# Minibinder variants against ribosomal silencing factor RsfS

Target, RsfS from Gemmatimonadota: MSRVRGGTIHDGSEEHVAQAREKHEPEHLERPEEVTVAVDAALERNARQSVLLDLRGVSDATDWFLIASGDSDTHARAIADNLIDRLREAGYRPAGVEGKGAGNWILLDYITLVIHIFLPRVRDYYDLERLWGDAPALAIE

Starting design, a helical minibinder of 66 residues: GRAEKKKAIRELFLQLVSEKNKAIDAGKSEREVIKVMTEYLYKIFKKAGDDPKKLEEVKAKLKELQ

Folding the sequences together gives this model.
């Protein structure tokens, strides 16, 4: 037993871990429960163009961004409400919520996860994904 | 990382959204609203200290809004 990959010391299994990286996307095993719940909640309300950014090791802003779009302020609020409800059911409460009334940019602060729900025009102008473009990104859907 | 730094950055994002909405409610022009948002993004990137290129990109956007 000389070396280990994937949790035990062994040399022959090195490429097993490499296989998991073929998609260059965050590994499911490394994704916190809170992030998984948030992704599913956004999909349940048909959030558009959802993207998960893994900021760990890239930025001190937070660990994860989830960036999504609603078709209208009403839709963006519905996405936000479902996120809050599902995260609460899983035991997570936001440290901050802003913009839900207006609905053009809603921010949900869950400390290690920050969720941004935009109307498309606002999202396109700031292009947060490009500003953190060196972060691994996963398109959701 | 420093927990206080991360908290400060999250607070700046919350402030950005709050101040943007206040500016809209006060009837500020679209350009002035964009300037407010961009000023907060500058503060965020400066506090994060990630990459000088990101900071310069936001700084250039601010100059365009002047």
């Amino acid at each position: 037993m000389s070396r280990v990959r994937g949790g035990t010391i062994h040399d022959g299994s090195e490429e097993h871990v490499a296989q998991a990286r073929e998609k260059h996307e965050p590994e499911h095993l490394e994704r916190p429960e809170e992030v998984t719940v948030a992704v599913d909640a956004a999909l349940e309300r048909n959030a558009r163009q959802s993207v998960l950014l893994d900021l760990r090791g890239v930025s001190d802003a937070t660990d994860w961004f989830l960036i999504a779009s609603g078709d209208s302020d009403t839709h963006a609020r519905a996405i936000a409400d479902n996120l809050i409800d599902r995260l609460r059911e899983a035991g997570y409460r936001p440290a901050g919520v802003e913009g839900k009334g207006a609905g053009n940019w809603i921010l949900l602060d869950y400390i290690t996860l920050v969720i941004h729900i935009f109307l498309p025009r606002v999202r396109d102008y700031y292009d947060l994904e490009r500003l953190w473009g060196d972060a691994p990104a996963l398109a959701i859907e | 990382g420093r927990a206080e730094k991360k908290k400060a950055i999250r607070e700046l994002f919350l402030q950005l959204v709050s101040e943007k909405n206040k500016a809209i409610d006060a009837g500020k022009s679209e350009r002035e609203v964009i300037k407010v948002m961009t000023e907060y993004l500058y503060k965020i990137f400066k506090k994060a200290g990630d990459d000088p290129k990101k900071l310069e990109e936001v700084k250039a956007k601010l100059k365009e809004l002047q």

The site on RsfS centres on a strand surface carrying F65, W105, L107, V114 and H116, bordered by the acidic E98 and D109. Beside it lie a helical stretch with Y125, Y126, R130 and L131, the following loop with W132 and D134, and an acidic loop running from V58 to D63. In the starting design, binder helix 1 lies along the acidic loop and the strands. Helix 2 meets the two tyrosines, L131 and W132, while helix 3 reaches L131 and D134.

All structures and binding effects described here are computed predictions, not experimental measurements. Each trial is made from and compared with the parent sequence, meaning the best design up to that point. Mutations always refer to binder residues.

Trial 1. L14I+K54F+E57N changes one residue in helix 1 and two in helix 3. L14 rests on target G96, V97, E98 and L107. K54 and E57 both touch target L131, and K54 also forms a salt bridge with D134. The variant is predicted to bind far worse and is dropped. It has no reliable modelled placement on the target. A branched side chain that fits the strands poorly, or an aromatic ring at a polar edge, could contribute, but the effects of the three mutations cannot be separated.

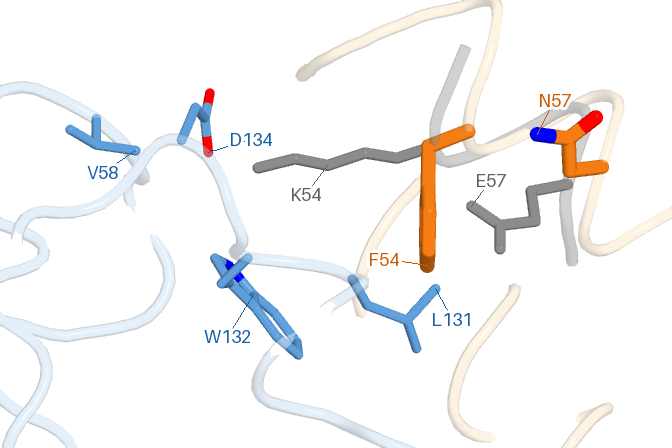
K54F and E57N laid onto the parent's pose near target V58, L131, W132 and D134, with old side chains in gray, new ones in orange and target residues in blue. The close-ups each come from a single predicted structure, whose polar contacts are dashed; a bond that most other predictions lack is treated as absent in the text.

Trial 2. K5Y replaces a helix 1 lysine that lies against target D60 and pairs with its charge. The mutation is predicted to weaken binding, so K5 stays. The complex is too uncertain for tyrosine's contacts to be assigned. One possibility is that a bulky aromatic ring is awkward beside this acidic loop.

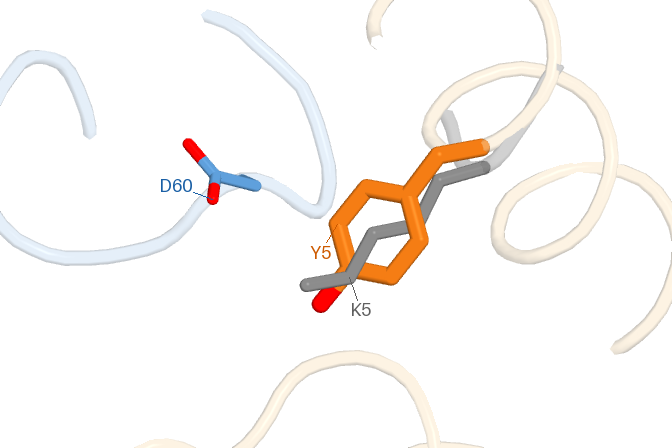
K5Y beside target D60.

Trial 3. L16Y puts a tyrosine in helix 1, where leucine touches target W105. The variant is inferior by the score and is set aside. No dependable binding arrangement emerges, so any explanation is tentative. The large, rigid ring may be hard to accommodate next to the target's tryptophan.

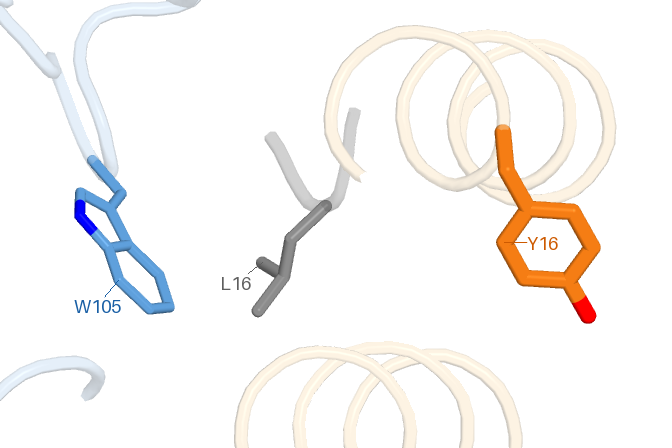
L16Y laid onto the parent's pose, with target W105.

Trial 4. K6H changes a helix 1 lysine that contacts target D60 and forms a salt bridge with D63. Predicted binding is about the same, and the parent sequence stands. Histidine hydrogen-bonds to the backbone of target D60 and sits against D60, A61 and T62. The salt bridge disappears, as does the contact of binder E57 with target L131. The added loop contacts may roughly offset these losses.

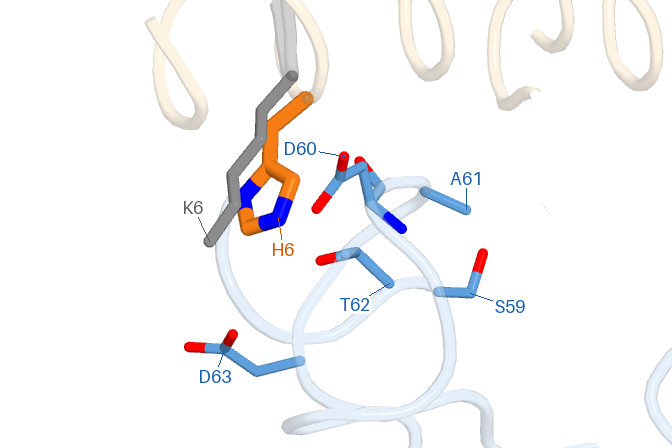
K6H with the target loop from S59 to D63.

Trial 5. R10V shortens a helix 1 residue that lies across target D109, I111 and V114 and pairs with the charge of D109. The modelled interface deteriorates, and R10 is retained. The variant cannot be placed with confidence. Valine has neither the reach nor the charge of arginine, and it is less favorable in a helix, so it probably gives up both packing and electrostatic attraction.

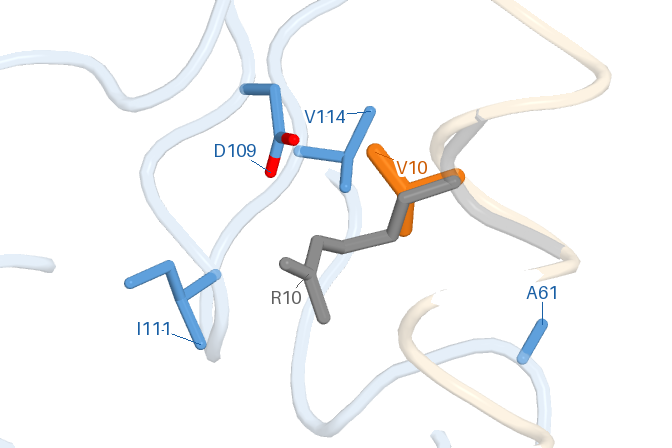
R10V laid onto the parent's pose, with target A61, D109, I111 and V114.

Trial 6. K6R exchanges the lysine next to target D60 and D63 for arginine. This is predicted to strengthen binding, and the variant becomes the parent sequence. R6 keeps the salt bridge with target D63, hydrogen-bonds to the D60 backbone, and touches D60 and T62. Its broad guanidinium group appears to combine the charge pairing that lysine offers with the backbone hydrogen bond that histidine makes.

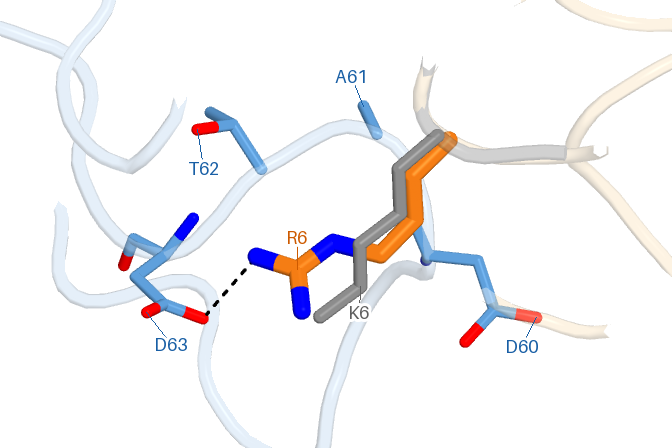
K6R with target D60, A61, T62 and D63.

Trial 7. V17A trims a helix 1 valine seated among target E98, W105 and L107. The variant is predicted to bind worse and is not kept. Alanine reaches only E98, and binder K61 also loses a hydrogen bond to the backbone of target Y125. The likely cost is an underfilled hydrophobic patch over W105 and L107, which valine's two methyl groups cover.

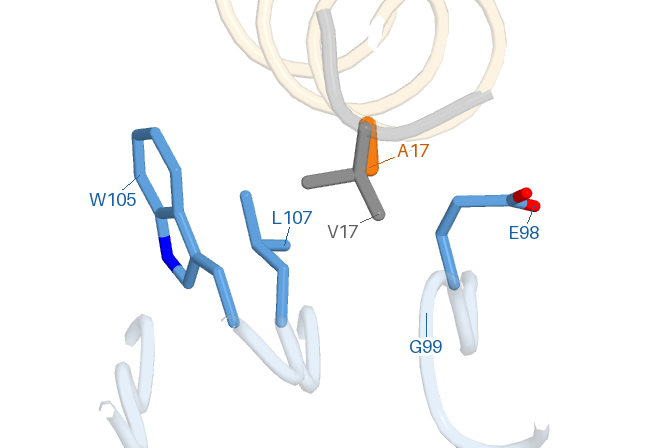
V17A with target E98, G99, W105 and L107.

Trial 8. L16F substitutes phenylalanine for the leucine resting on target W105. The modelled interface deteriorates, leaving the parent sequence as it is. F16 touches both W105 and Y126 of the target. However, binder L41 shifts from target Y126 to L131, and binder R6 loses its hydrogen bond to the D60 backbone. Taken with L16Y, this suggests that an aromatic ring here disturbs the surrounding fit by more than its own contacts repay.

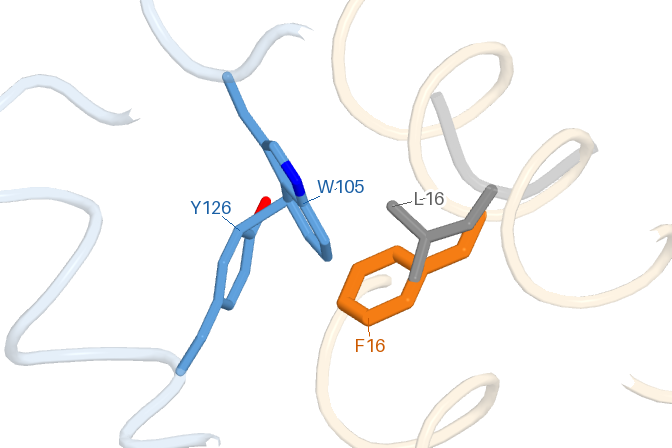
L16F with target W105 and Y126.

Trial 9. L41Q puts a polar side chain in helix 2, where leucine leans on target Y126. The variant is superior by the score, and Q41 is carried forward. Glutamine still touches Y126, hydrogen-bonds to its backbone, and reaches target L131. Nearby packing rearranges: binder F13, L16 and S18 gain contacts with target L128, Y126 and E98, respectively, while binder L14, I34 and M37 give up interactions. A plausible reason for the gain is that the amide satisfies a target backbone group while the rest of the side chain preserves packing.

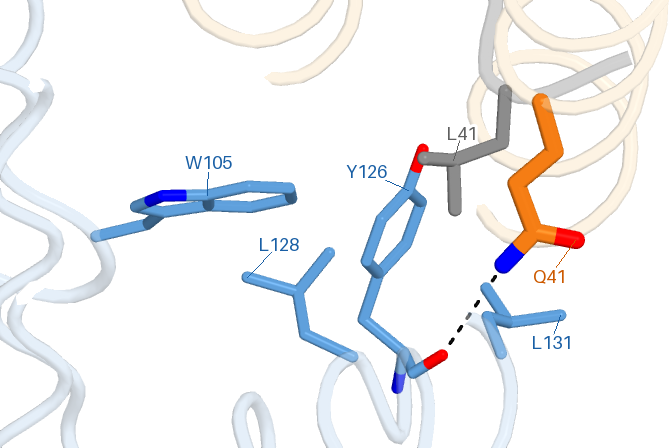
L41Q with target W105, Y126, L128 and L131.

Trial 10. K20T replaces a helix 1 lysine that hydrogen-bonds to target N104 and lies against W105. The mutation is predicted to strengthen binding greatly and joins the parent sequence. Threonine itself keeps only the W105 contact, but neighbouring binder N21 now touches target A102 and hydrogen-bonds to the N104 backbone. Binder R6 gains a hydrogen bond to the backbone of target T62, although some packing by R6, R10 and F13 is lost. The shorter side chain may let helix 1 settle against the loop around N104, so that much of the benefit comes through its neighbour.

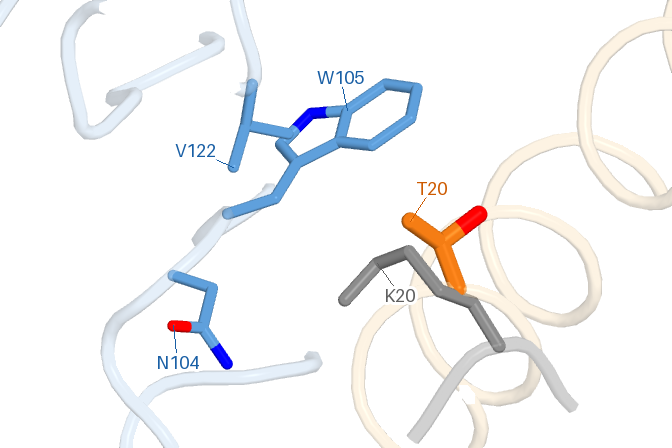
K20T with target N104, W105 and V122.

Trial 11. L16Q alters the leucine that now touches both W105 and Y126 of the target. The score is essentially level, and the mutation is not adopted. Glutamine contacts the same two rings. Among the shifts elsewhere, binder F13 trades target H116 for A61, and binder N21 loses its hydrogen bond to the N104 backbone. Position 16 apparently does not need a fully hydrophobic side chain.

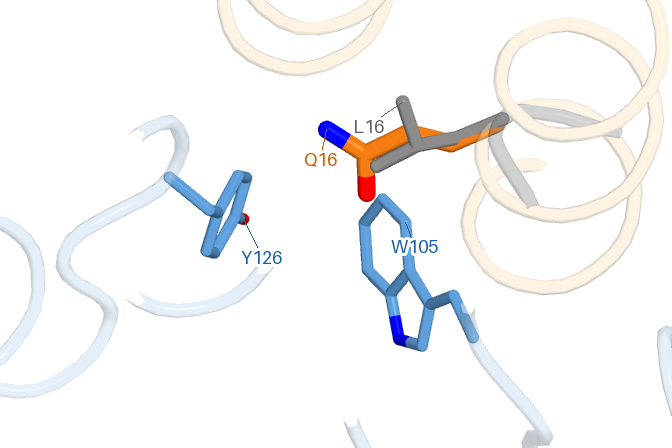
L16Q with target W105 and Y126.

Trial 12. K5N removes the lysine that contacts target D60 and forms a salt bridge with it. Predicted binding hardly changes, and the parent sequence keeps K5. Asparagine makes no lasting contact with the target. The salt bridge therefore seems dispensable in this background, which suggests that the K5Y result has more to do with adding tyrosine than with removing lysine.

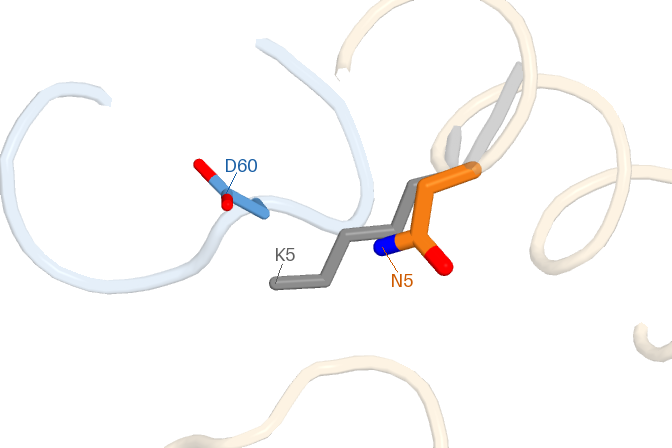
K5N beside target D60.

Trial 13. E11Q+L16D+D51N changes two helix 1 residues and one in the loop before helix 3. E11 has no stable target contact, L16 lies on target W105 and Y126, and D51 sits near the like charge of target D134. The modelled interface improves, and all three mutations are carried forward. Q11 stays out of contact, D16 touches both rings and hydrogen-bonds to Y126, and N51 only grazes D134. Binder Q41 and K54 gain hydrogen bonds to the backbones of target Y126 and R130, respectively, while some contacts elsewhere are lost. The new bond from D16 and reduced repulsion near D134 are both plausible contributors, but no single mutation can be credited.

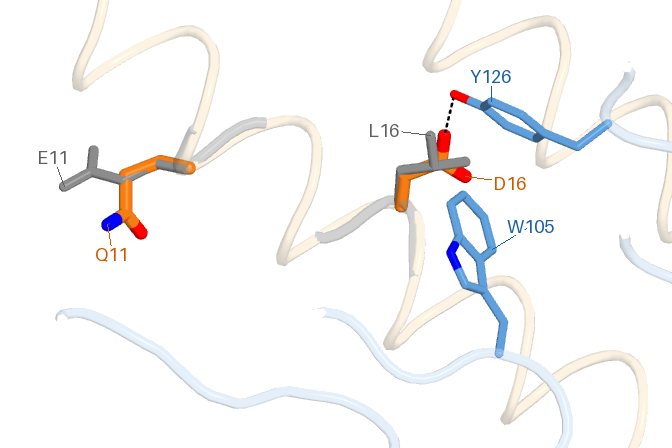
L16D and E11Q with target W105 and Y126.

Trial 14. I34V removes one carbon from a helix 2 residue that rests against target Y125. The variant is predicted to bind about equally well, and I34 remains. Valine touches the same tyrosine, so the extra length of isoleucine probably adds little here.

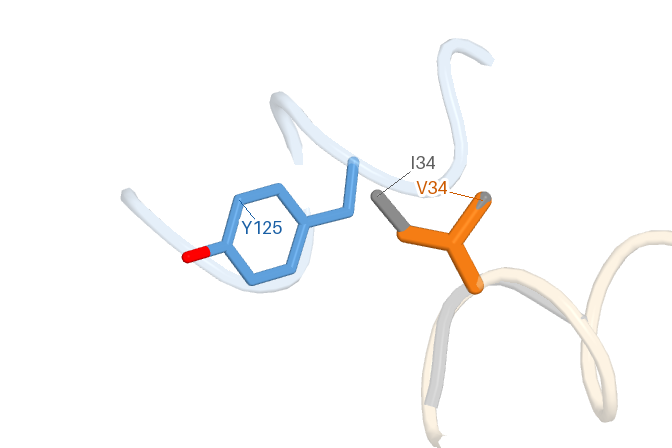
I34V beside target Y125.

Trial 15. K54A truncates a helix 3 lysine that contacts target L131 and hydrogen-bonds to the R130 backbone, close to that arginine's positive charge. The modelled interface is about as good as before, and the parent sequence is unchanged. Alanine makes only marginal contact with L131. Binder R6, F13 and E30 pick up interactions, while binder I24 loses its contact with target V122. Lost packing and hydrogen bonding may be balanced by these adjustments and by relief of the charge repulsion.

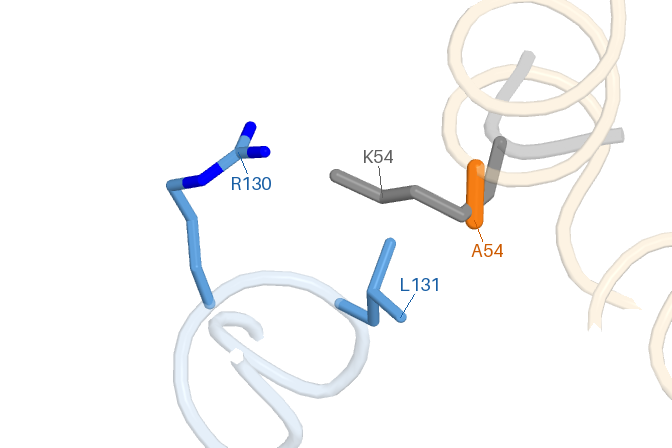
K54A with target R130 and L131.

Trial 16. I9M+V17W+N21L changes three residues along helix 1. I9 touches target A61, and V17 sits on target E98, W105 and L107. N21 contacts target A102 and hydrogen-bonds to the N104 side chain and to the backbones of N104 and W105. The combination is predicted to weaken binding severely and is discarded. The model finds no trustworthy position for this variant. Tryptophan may overfill the space that valine occupies, and leucine's side chain cannot make asparagine's hydrogen bonds, but each mutation's share of the loss is unknown.

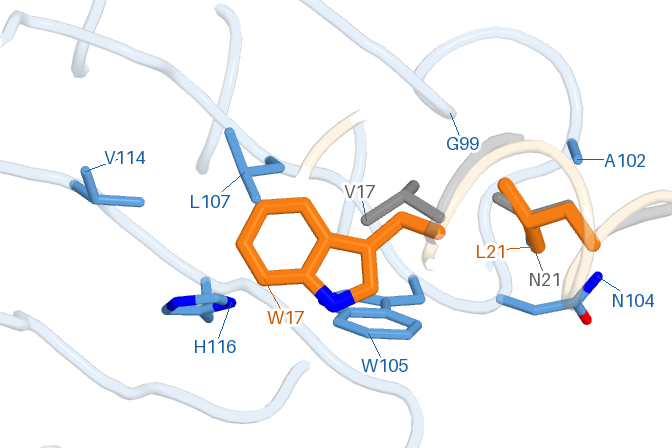
V17W and N21L laid onto the parent's pose, with target residues including A102, N104, W105 and L107.

Trial 17. L55A shortens a helix 3 leucine that has no persistent contact with the target. Predicted binding stays about the same, and L55 is kept. Alanine makes no steady contact either, consistent with a position that contributes little directly to the interface.

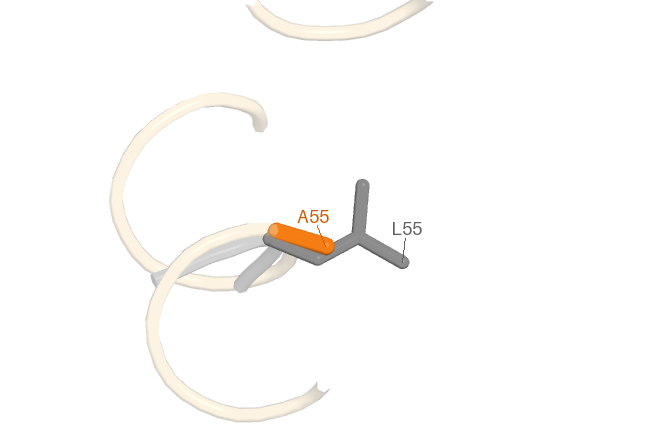
L55A, with no target residue close enough to be drawn.

Trial 18. S18R places arginine in helix 1, where serine touches target E98. The variant is comparable by the score and is not carried forward. Arginine keeps the contact and adds a salt bridge with E98. The contacts alone do not explain the lack of gain, though the cost of desolvating the charges and ordering a long side chain may cancel the attraction.

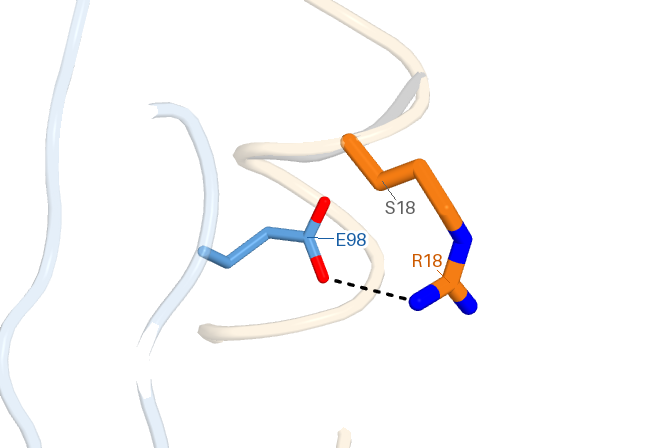
S18R beside target E98.

Trial 19. N51H changes the binder loop asparagine that just brushes target D134. The modelled interface neither improves nor deteriorates appreciably, so N51 stays. Histidine lies against target V58 and S59 and hydrogen-bonds to D134. Binder F13 also reaches target L128, and binder E30 hydrogen-bonds to target Y125. These extra contacts bring no clear benefit, perhaps because interactions at the rim compete with water.

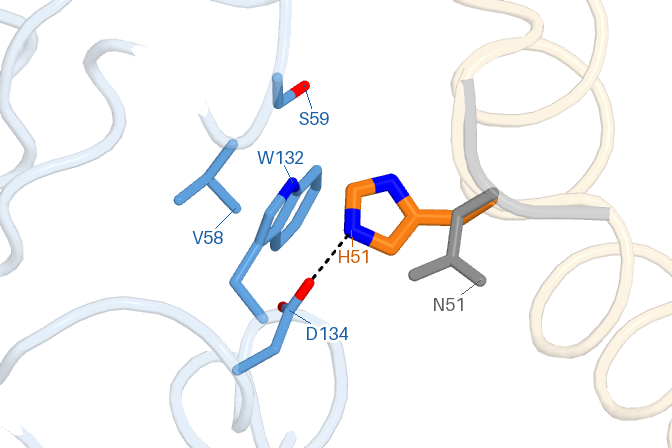
N51H with target V58, S59, W132 and D134.

The best design overall is the variant from trial 13, which carries K6R+E11Q+L16D+K20T+L41Q+D51N. It is predicted to bind far better than the starting design, and its interface is modelled with confidence.

Final sequence: GRAEKRKAIRQLFLQDVSETNKAIDAGKSEREVIKVMTEYQYKIFKKAGDNPKKLEEVKAKLKELQ

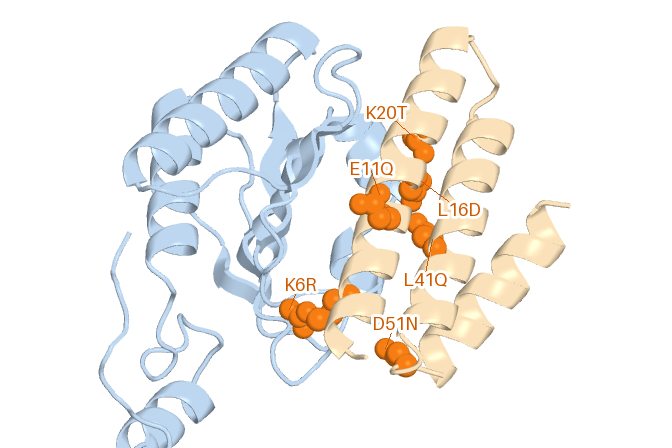
The whole final complex, with the target in pale blue, the binder in pale orange and the side chains that differ from the start as orange spheres.

The predictions favor a binder that covers the hydrophobic centre of the RsfS site with closely fitting side chains. Binder F13 lies among target F65, L107, H116, Y126 and W132, while binder I44 and F45 cover W132, although no trial tests these positions. Position 17 does better with valine, which reaches target W105 and L107, than with alanine. At position 34, either isoleucine or valine serves against target Y125.

Around this centre, the predictions favor long basic side chains facing particular acids, with binder R6 at target D63 and R10 at D109. They also favor polar groups that reach the target backbone, as Q41 does at Y126. A compact threonine at position 20 is preferred to lysine, alongside an N21 that hydrogen-bonds to the target around N104. Position 16 accepts leucine or glutamine, and it holds aspartate in the best combination.

The substitutions to avoid, by these predictions, are aromatic rings at binder position 16, tyrosine at 5, valine at 10 and alanine at 17, along with the combinations L14I+K54F+E57N and I9M+V17W+N21L. Positions 18, 51, 54 and 55 tolerate the single mutations tried, and an added salt bridge or hydrogen bond at the rim does not by itself improve predicted binding.